# An antibody Fv against a Parcubacteria DNA-binding protein

The target is a DNA-binding protein from the Parcubacteria group.

Target sequence: MAEINNVAAVLATKTVKGGGRTYFFDLRESKKGNKYVQVTESRRGQDGQNIRNTLFLFPDHAQEFQSALNEIIEQV

Starting Fv: VH: QVQLVQSGAEVKKPGASVKVSCKASGYTFTKYGIVWVRQAPGQGLEWMGDLDIKKGVAFYSENFKGRVTMTRDTSTSTVYMELSSLRSEDTAVYYCAREDIYLGYFDHWGQGTLVTVSS VL: DIQMTQSPSSLSASVGDRVTITCQASQDIDSYLSWYQQKPGKAPKLLIYYTDNLADGVPSRFSGSGSGQDYTLTISSLQPEDFATYYCLQGYSKLSTFGQGTKLEIK

Modelled complex:
Amino acid sequence: MAEINNVAAVLATKTVKGGGRTYFFDLRESKKGNKYVQVTESRRGQDGQNIRNTLFLFPDHAQEFQSALNEIIEQV
Amino acid sequence: QVQLVQSGAEVKKPGASVKVSCKASGYTFTKYGIVWVRQAPGQGLEWMGDLDIKKGVAFYSENFKGRVTMTRDTSTSTVYMELSSLRSEDTAVYYCAREDIYLGYFDHWGQGTLVTVSS
Amino acid sequence: DIQMTQSPSSLSASVGDRVTITCQASQDIDSYLSWYQQKPGKAPKLLIYYTDNLADGVPSRFSGSGSGQDYTLTISSLQPEDFATYYCLQGYSKLSTFGQGTKLEIK
Repeated sequence: MAEINNVAAVLATKTVKGGGRTYFFDLRESKKGNKYVQVTESRRGQDGQNIRNTLFLFPDHAQEFQSALNEIIEQV
Repeated sequence: QVQLVQSGAEVKKPGASVKVSCKASGYTFTKYGIVWVRQAPGQGLEWMGDLDIKKGVAFYSENFKGRVTMTRDTSTSTVYMELSSLRSEDTAVYYCAREDIYLGYFDHWGQGTLVTVSS
Repeated sequence: DIQMTQSPSSLSASVGDRVTITCQASQDIDSYLSWYQQKPGKAPKLLIYYTDNLADGVPSRFSGSGSGQDYTLTISSLQPEDFATYYCLQGYSKLSTFGQGTKLEIK
């Protein structure tokens, strides 16, 4: 049997709801112990199915992404 | 351009060992893992194990039970897979591949190394 | 170990057909599933990673879907160069495992 505790994991989730969409901000840990952020947009499609779009924010660029997003949001 | 170049074909007798090399280029070697996958003639892909290059830590399929060792030399950007106590059923093409350390997929593959075990 | 079972083991299809290949894991793998294409005498080639992300240079007729234990590779309009063997791989566990493969042949 494989080592069950040596798998990828979701360490934390923050959820934002609005306008018929739900955004999940997951702190994930790879099976190798490397952390990254996954952002998932979830909405209900025409047939009642969940439609998801996913972004990955890896350590190499996550903070730069955050800064860019903050700058653009200030103009909303 | 990412490249993984493997050592040439080997012919071995039962009971011997083989050591296959995989030289990486075109990327930061320590930011990825290297996986070894083999394929016996007419058969599917078999995961053998992988090596975290930065940490130097390997995980092996239990099907090989201590017969496989994976190592790296960061100064030459080269990974080695050694398989001991060879049997005829170890005849296969052996591939190395680059492993994404976050999502666990294999995005670039070496050309393969045929290892033939015969008496 | 997490077992990966592909269906079908082989199938015949014509150019232009829509083709669906499935992969079932013995436990939830939380979308850490990738698909590979292999032609005879060649190394495998990554098609899709993390369930539905198309690898660079892969034609848009390839798509992936699924969650939990059940995953699907779809080719929307089969081309002559798509006749190959297809493999799924779970990257959820430290001990990764391939499916047994699906051979796609010309009808």

All structures and binding effects described here are computed predictions, not measurements.

## The light-chain tyrosines and CDR-H3

Trial 1 looks at L:Y50L with L:Y92W (H: and L: mark the sequentially numbered heavy and light chains; target residues have no prefix). The prediction is far weaker binding than for the template, the best design so far. In CDR-L2, L:Tyr50 hydrogen-bonds to Arg28 and Gln38 and lies against Phe56, while L:Tyr92 in CDR-L3 covers Val7 and Ala8. The variant cannot be placed reliably, and neither substitution can be blamed alone.

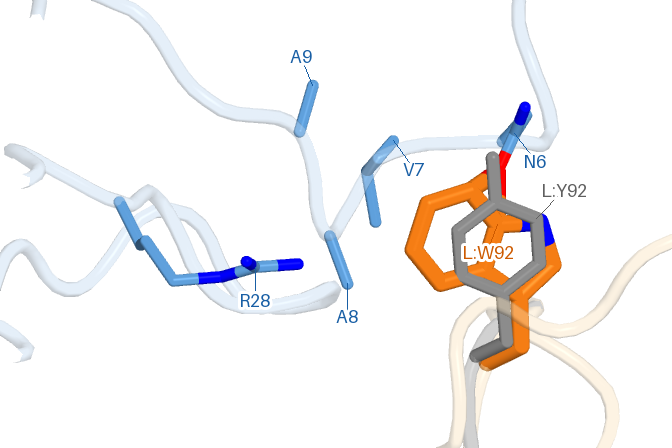
L:Y92W near Val7 and Ala8, with the old side chain gray, the new one orange and target residues blue. Only one of the repeated predictions is pictured each time, with dashes for its possible hydrogen bonds; some don't hold up in repeat predictions, and the text doesn't count them.

Trial 2, H:Y102L with H:L103G, seems to hurt predicted binding badly. These CDR-H3 neighbours share a largely aromatic patch: H:Tyr102 meets Asn34, Tyr36, Phe58 and Pro59, and H:Leu103 meets Tyr36, Phe56 and Phe58. No dependable complex emerges, plausibly because shrinking both leaves the patch poorly covered.

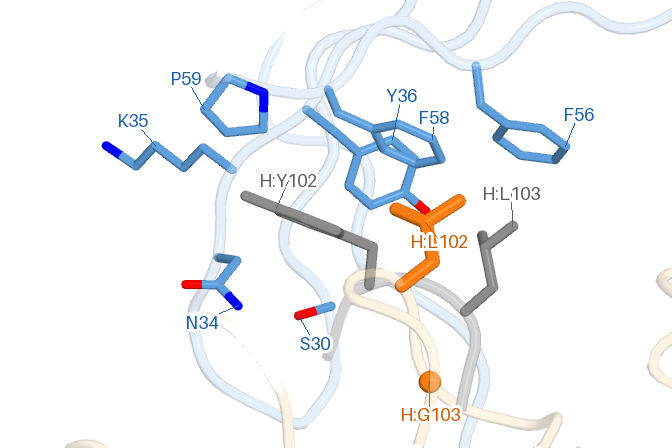
H:Y102L and H:L103G beside Asn34, Tyr36, Phe56, Phe58 and Pro59.

In trial 3, computed affinity after H:E99G stands far below the template's. H:Glu99 forms salt bridges from CDR-H3 to Lys31 and Lys32 in a target loop. Glycine offers no countercharge and may loosen CDR-H3, which could explain why the variant's position is uncertain.

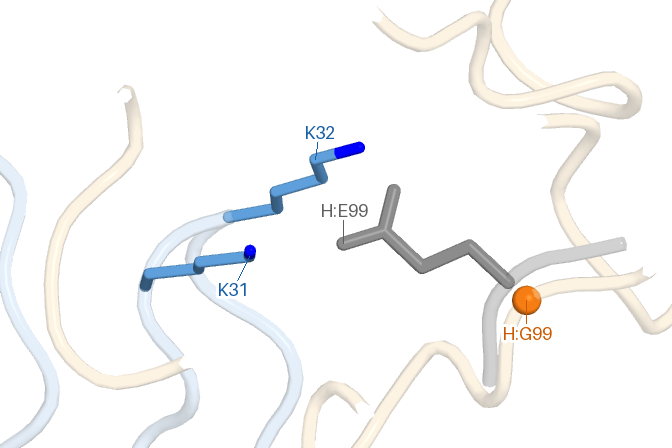
H:E99G beside Lys31 and Lys32.

Versus the template, trial 4's H:I101L variant is predicted to bind about equally well. Leucine keeps the backbone hydrogen bond to Ser30, adds one to Asn34, and leans on Lys32 instead of Asn34. The H:Glu99 salt bridge to Lys32 and one L:Lys94 hydrogen bond to Asn6 disappear, so gains and losses may cancel.

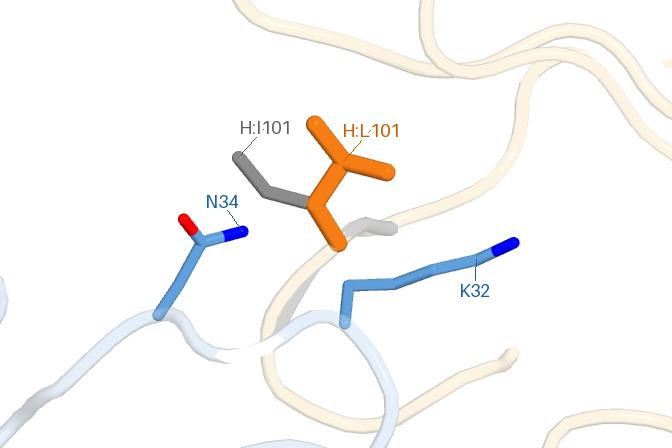
H:I101L with Lys32 and Asn34.

In trial 5, modelled engagement of the target wanes sharply with H:Y102L alone. With no reliable bound arrangement even when H:Leu103 is intact, the tyrosine matters in its own right. Leucine probably cannot match the ring's broad contact with Tyr36, Phe58 and Pro59.

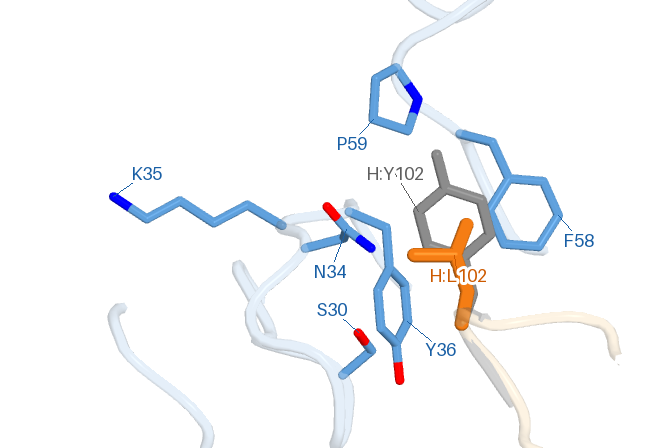
H:Y102L near Asn34, Tyr36, Phe58 and Pro59.

Trial 6 looks at H:E99S, and the predicted call is reduced binding. Serine only grazes Lys32, and both salt bridges are gone. The penalty is milder than with glycine, but both results suggest that the lysines need a carboxylate within reach.

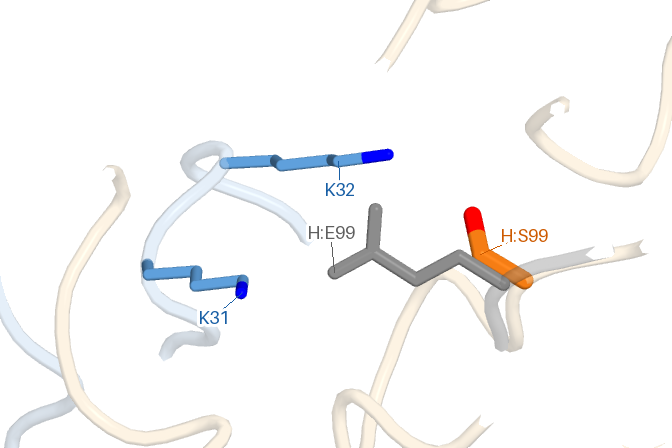
H:E99S beside Lys31 and Lys32.

## CDR-H1 and the third loops

Trial 7, H:G33S with L:S93A, seems to help predicted binding, and both substitutions enter the template. In CDR-H1, H:Ser33 brushes Lys32 where glycine has no lasting contact. L:Ala93 retains serine's hydrogen bond to Lys31, which uses the backbone and needs no hydroxyl. These small changes neither explain the gain nor show which substitution supplies it.

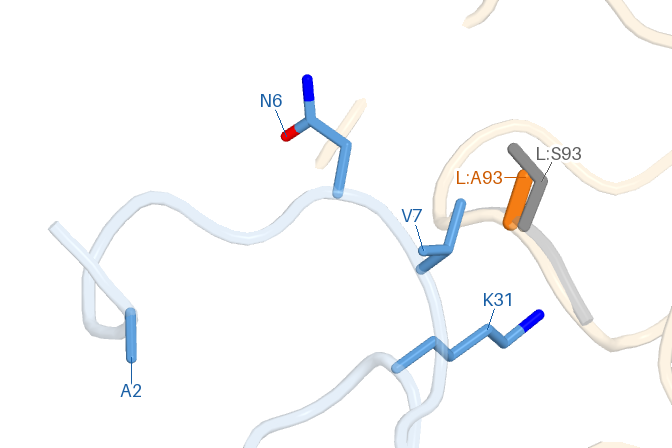
L:S93A near Asn6, Val7 and Lys31.

In trial 8, expected affinity after H:S33Q and H:L103Y stands far below the template's. No trustworthy complex results. Glutamine may crowd Lys32, or tyrosine may be too large for leucine's place against Tyr36, Phe56 and Phe58; the two effects cannot be separated.

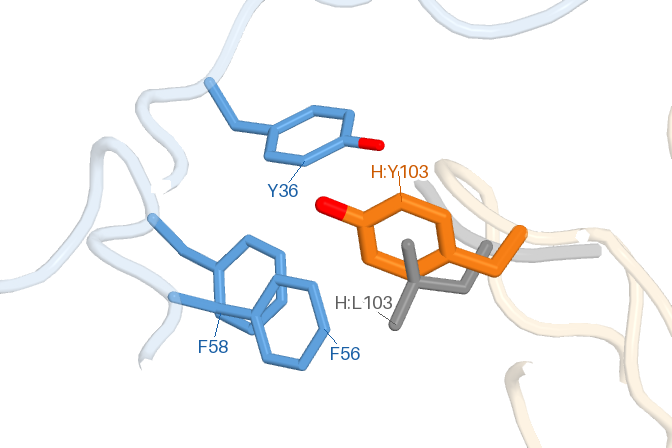
H:L103Y with Tyr36, Phe56 and Phe58, the variant overlaid on the template's pose.

## The light chain around Ala8, Arg28 and Phe56

Versus the template, trial 9's L:N53D variant is predicted to be the weaker binder. Both residues only skim Phe56 from CDR-L2, so the contacts do not explain the loss. One possibility is the cost of placing a charge beside a nonpolar ring.

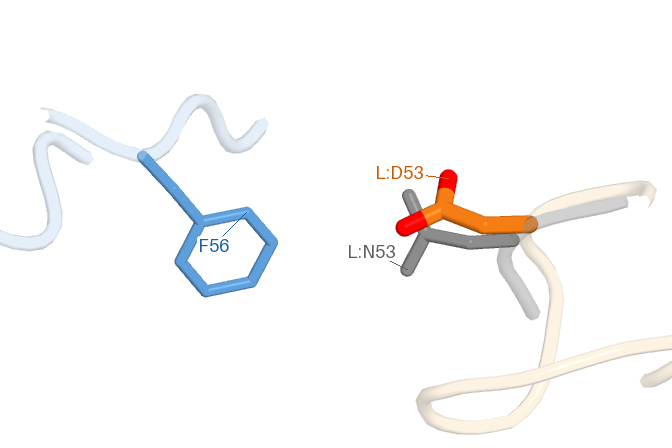
L:N53D beside Phe56.

In trial 10, computed engagement wanes with L:Y92L. Leucine still touches Val7 and Ala8 and preserves the main-chain hydrogen bond with Ala8. Since the partners are unchanged, the difference may lie in how well a flat ring fits this loop compared with a branched side chain.

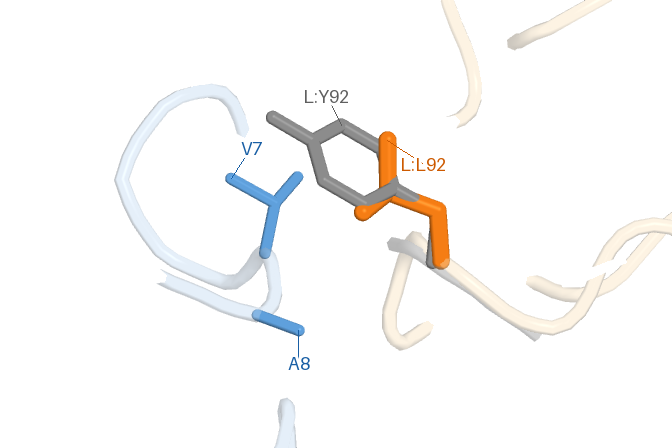
L:Y92L against Val7 and Ala8.

Trial 11 looks at L:Y32F with L:N53F, which is predicted to leave binding about the same, so neither is kept. In CDR-L1, L:Phe32 stays on Ala8 and gains contact with Arg28, but lacks tyrosine's hydrogen bond to Tyr36. L:Phe53 now rests against Phe56. Elsewhere, L:Gly91 gains a backbone hydrogen bond to Lys31, H:Ile101 loses one that this template makes to Asn34, and L:Tyr50 loses its packing against Gln38. The changes may offset one another.

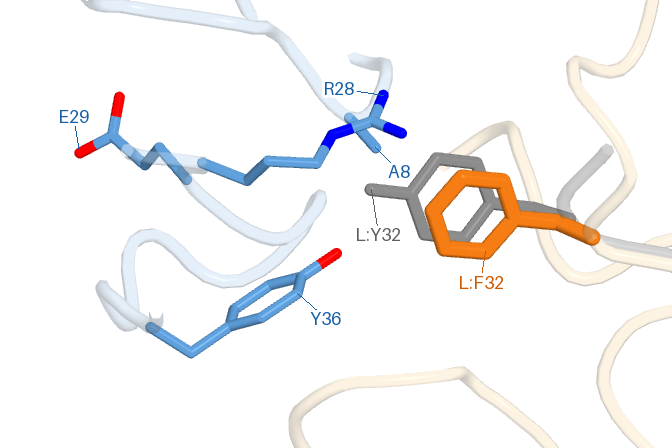
L:Y32F among Ala8, Arg28, Glu29 and Tyr36.

Trial 12, L:D30G with L:N53G, seems to hurt modelled binding. The salt bridge from L:Asp30 in CDR-L1 to Arg28 dwindles to a glancing contact, and L:Gly53 no longer reaches Phe56. The lost charge pair is the likelier cause, although neither substitution is tested alone.

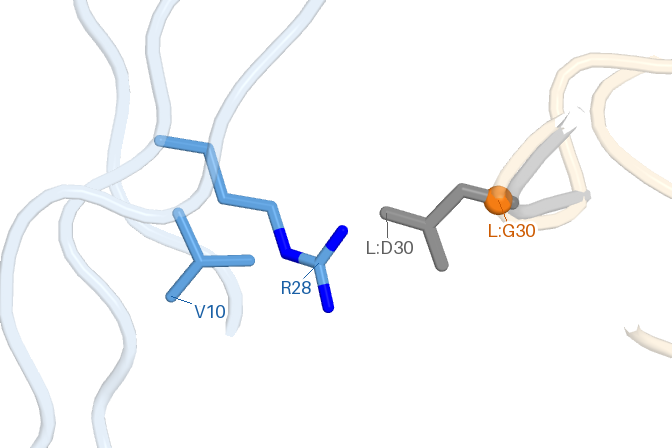
L:D30G near Val10 and Arg28.

## The light chain at the lysine loop and Thr54

In trial 13, predicted affinity after L:K94I stands above the template's, and the substitution is kept. This CDR-L3 residue retains its main-chain hydrogen bond with Asn6 and its packing against Asn6 and Lys31, and now reaches Lys32. H:Ser33 gains a hydrogen bond to Lys32, while H:Ile101 lets go of Asn34. Isoleucine probably relieves repulsion from the target's lysines while offering their aliphatic stems a nonpolar surface.

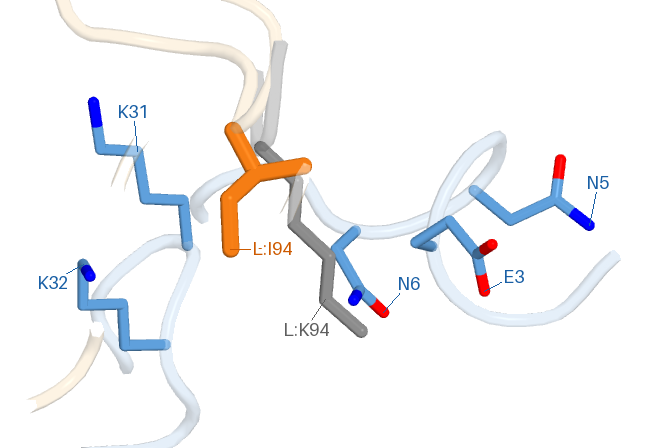
L:K94I near Asn6, Lys31 and Lys32.

Versus the template, trial 14's variant with L:N53F and L:L95P is expected to be the stronger binder, and both are carried forward. L:Phe53 replaces a marginal contact with packing against Thr54 and Phe56. Neither L:Leu95 nor L:Pro95 holds a target contact, but proline may reshape CDR-L3. H:Phe59 now meets Lys32 and H:Ile101 recovers Asn34, while L:Ala93 loses its bond to Lys31. L:N53F also appears in the neutral trial 11, so it cannot take sole credit.

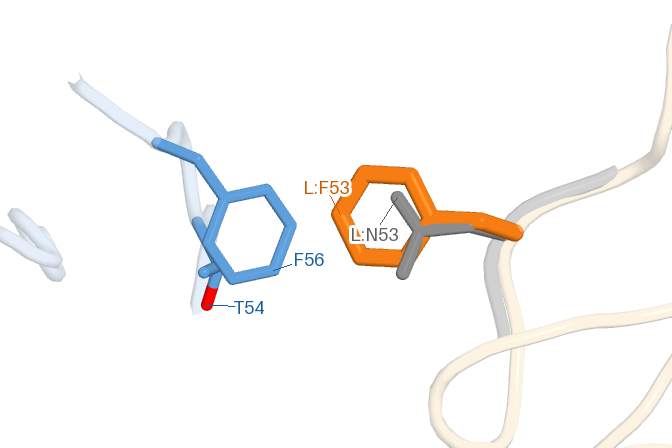
L:N53F with Thr54 and Phe56.

## L:Tyr92 and the aromatic patch

In trial 15, predicted engagement wanes steeply with H:L103R and L:Y92Q. The variant has no well-defined placement. Arginine would put a charge against Tyr36, Phe56 and Phe58, and glutamine removes the ring over Val7 and Ala8; either could be costly.

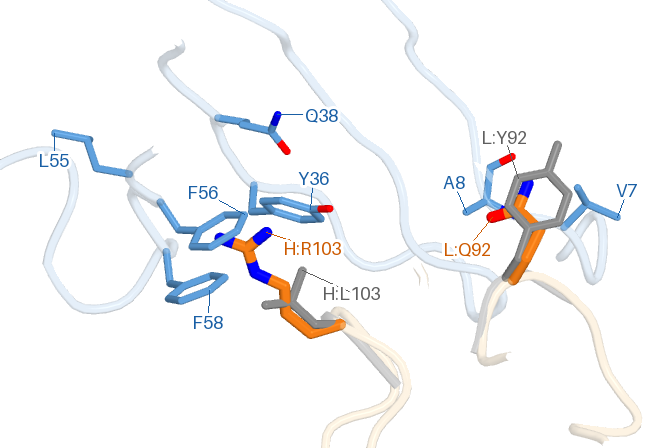
H:L103R and L:Y92Q with Val7, Ala8, Tyr36, Phe56 and Phe58, the variant overlaid on the template's pose.

Trial 16 looks at L:Y92D, and the predicted call is weaker binding. The main-chain bond with Ala8 survives, but packing against Val7 and Ala8 is lost, as is the L:Tyr50 hydrogen bond to Arg28. A new contact between L:Ala93 and Val7 apparently cannot compensate. A short, charged side chain seems ill suited to this nonpolar spot.

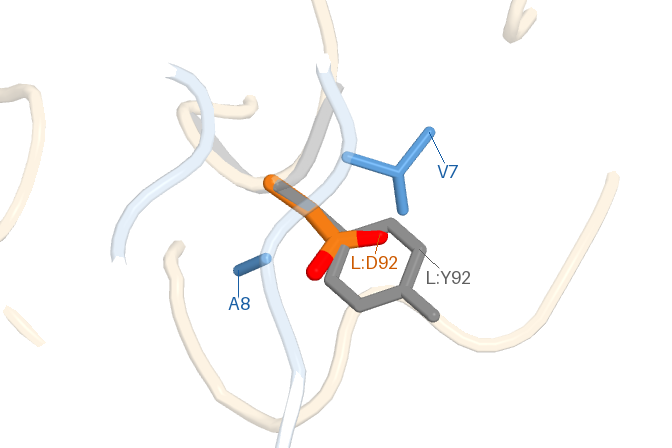
L:Y92D beside Val7 and Ala8.

Trial 17, L:Y50V with L:Y92F, seems neutral for predicted binding, and the template stays. L:Phe92 reproduces tyrosine's contacts, suggesting that the ring matters more than the hydroxyl. L:Val50 keeps Phe56 but gives up Arg28 and Gln38. New packing of H:Tyr102 against Lys35 and L:Ala93 against Val7 may make up the difference.

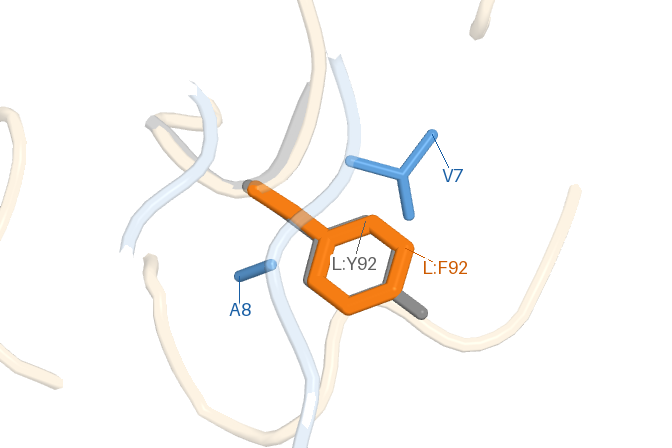
L:Y92F against Val7 and Ala8.

## The whole interface

The best design is the trial 14 variant, which carries H:G33S, L:N53F, L:S93A, L:K94I and L:L95P. Its interface is modelled with confidence, and it is predicted to bind far better than the starting Fv.

Final Fv: VH: QVQLVQSGAEVKKPGASVKVSCKASGYTFTKYSIVWVRQAPGQGLEWMGDLDIKKGVAFYSENFKGRVTMTRDTSTSTVYMELSSLRSEDTAVYYCAREDIYLGYFDHWGQGTLVTVSS VL: DIQMTQSPSSLSASVGDRVTITCQASQDIDSYLSWYQQKPGKAPKLLIYYTDFLADGVPSRFSGSGSGQDYTLTISSLQPEDFATYYCLQGYAIPSTFGQGTKLEIK

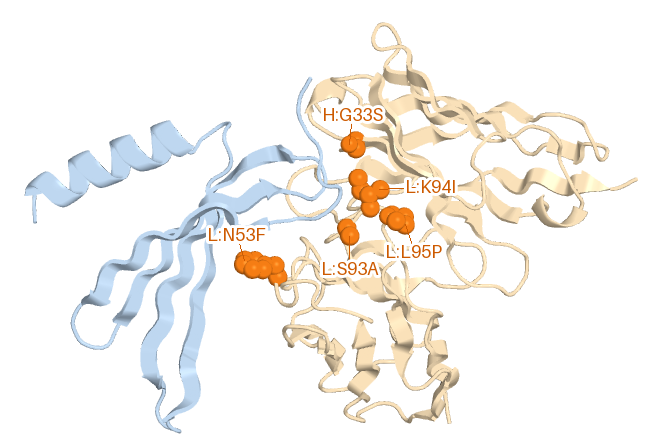
The final complex, with the target pale blue, the Fv pale orange and side chains that differ from the start as orange spheres.

At Lys31 and Lys32, the predictions favor acidic partners and uncharged neighbours. H:Glu99 bridges both lysines, the untested H:Asp50 also pairs with Lys32, and L:Ile94 is preferred to lysine. On the aromatic patch of Tyr36, Phe56 and Phe58, they favor the ring of H:Tyr102 beside the aliphatic H:Leu103, although the latter is varied only in pairs.

In the light chain, they favor a tyrosine or phenylalanine ring at L:92 over Val7 and Ala8, and probably the acid L:Asp30 opposite Arg28. The gains from L:Phe53 with L:Pro95, and from H:Ser33 with L:Ala93, are supported only as pairs. The predictions argue against removing the charge of H:Glu99, trading the rings of H:Tyr102 or L:Tyr92 for leucine, and placing charges against Val7 or the aromatic patch.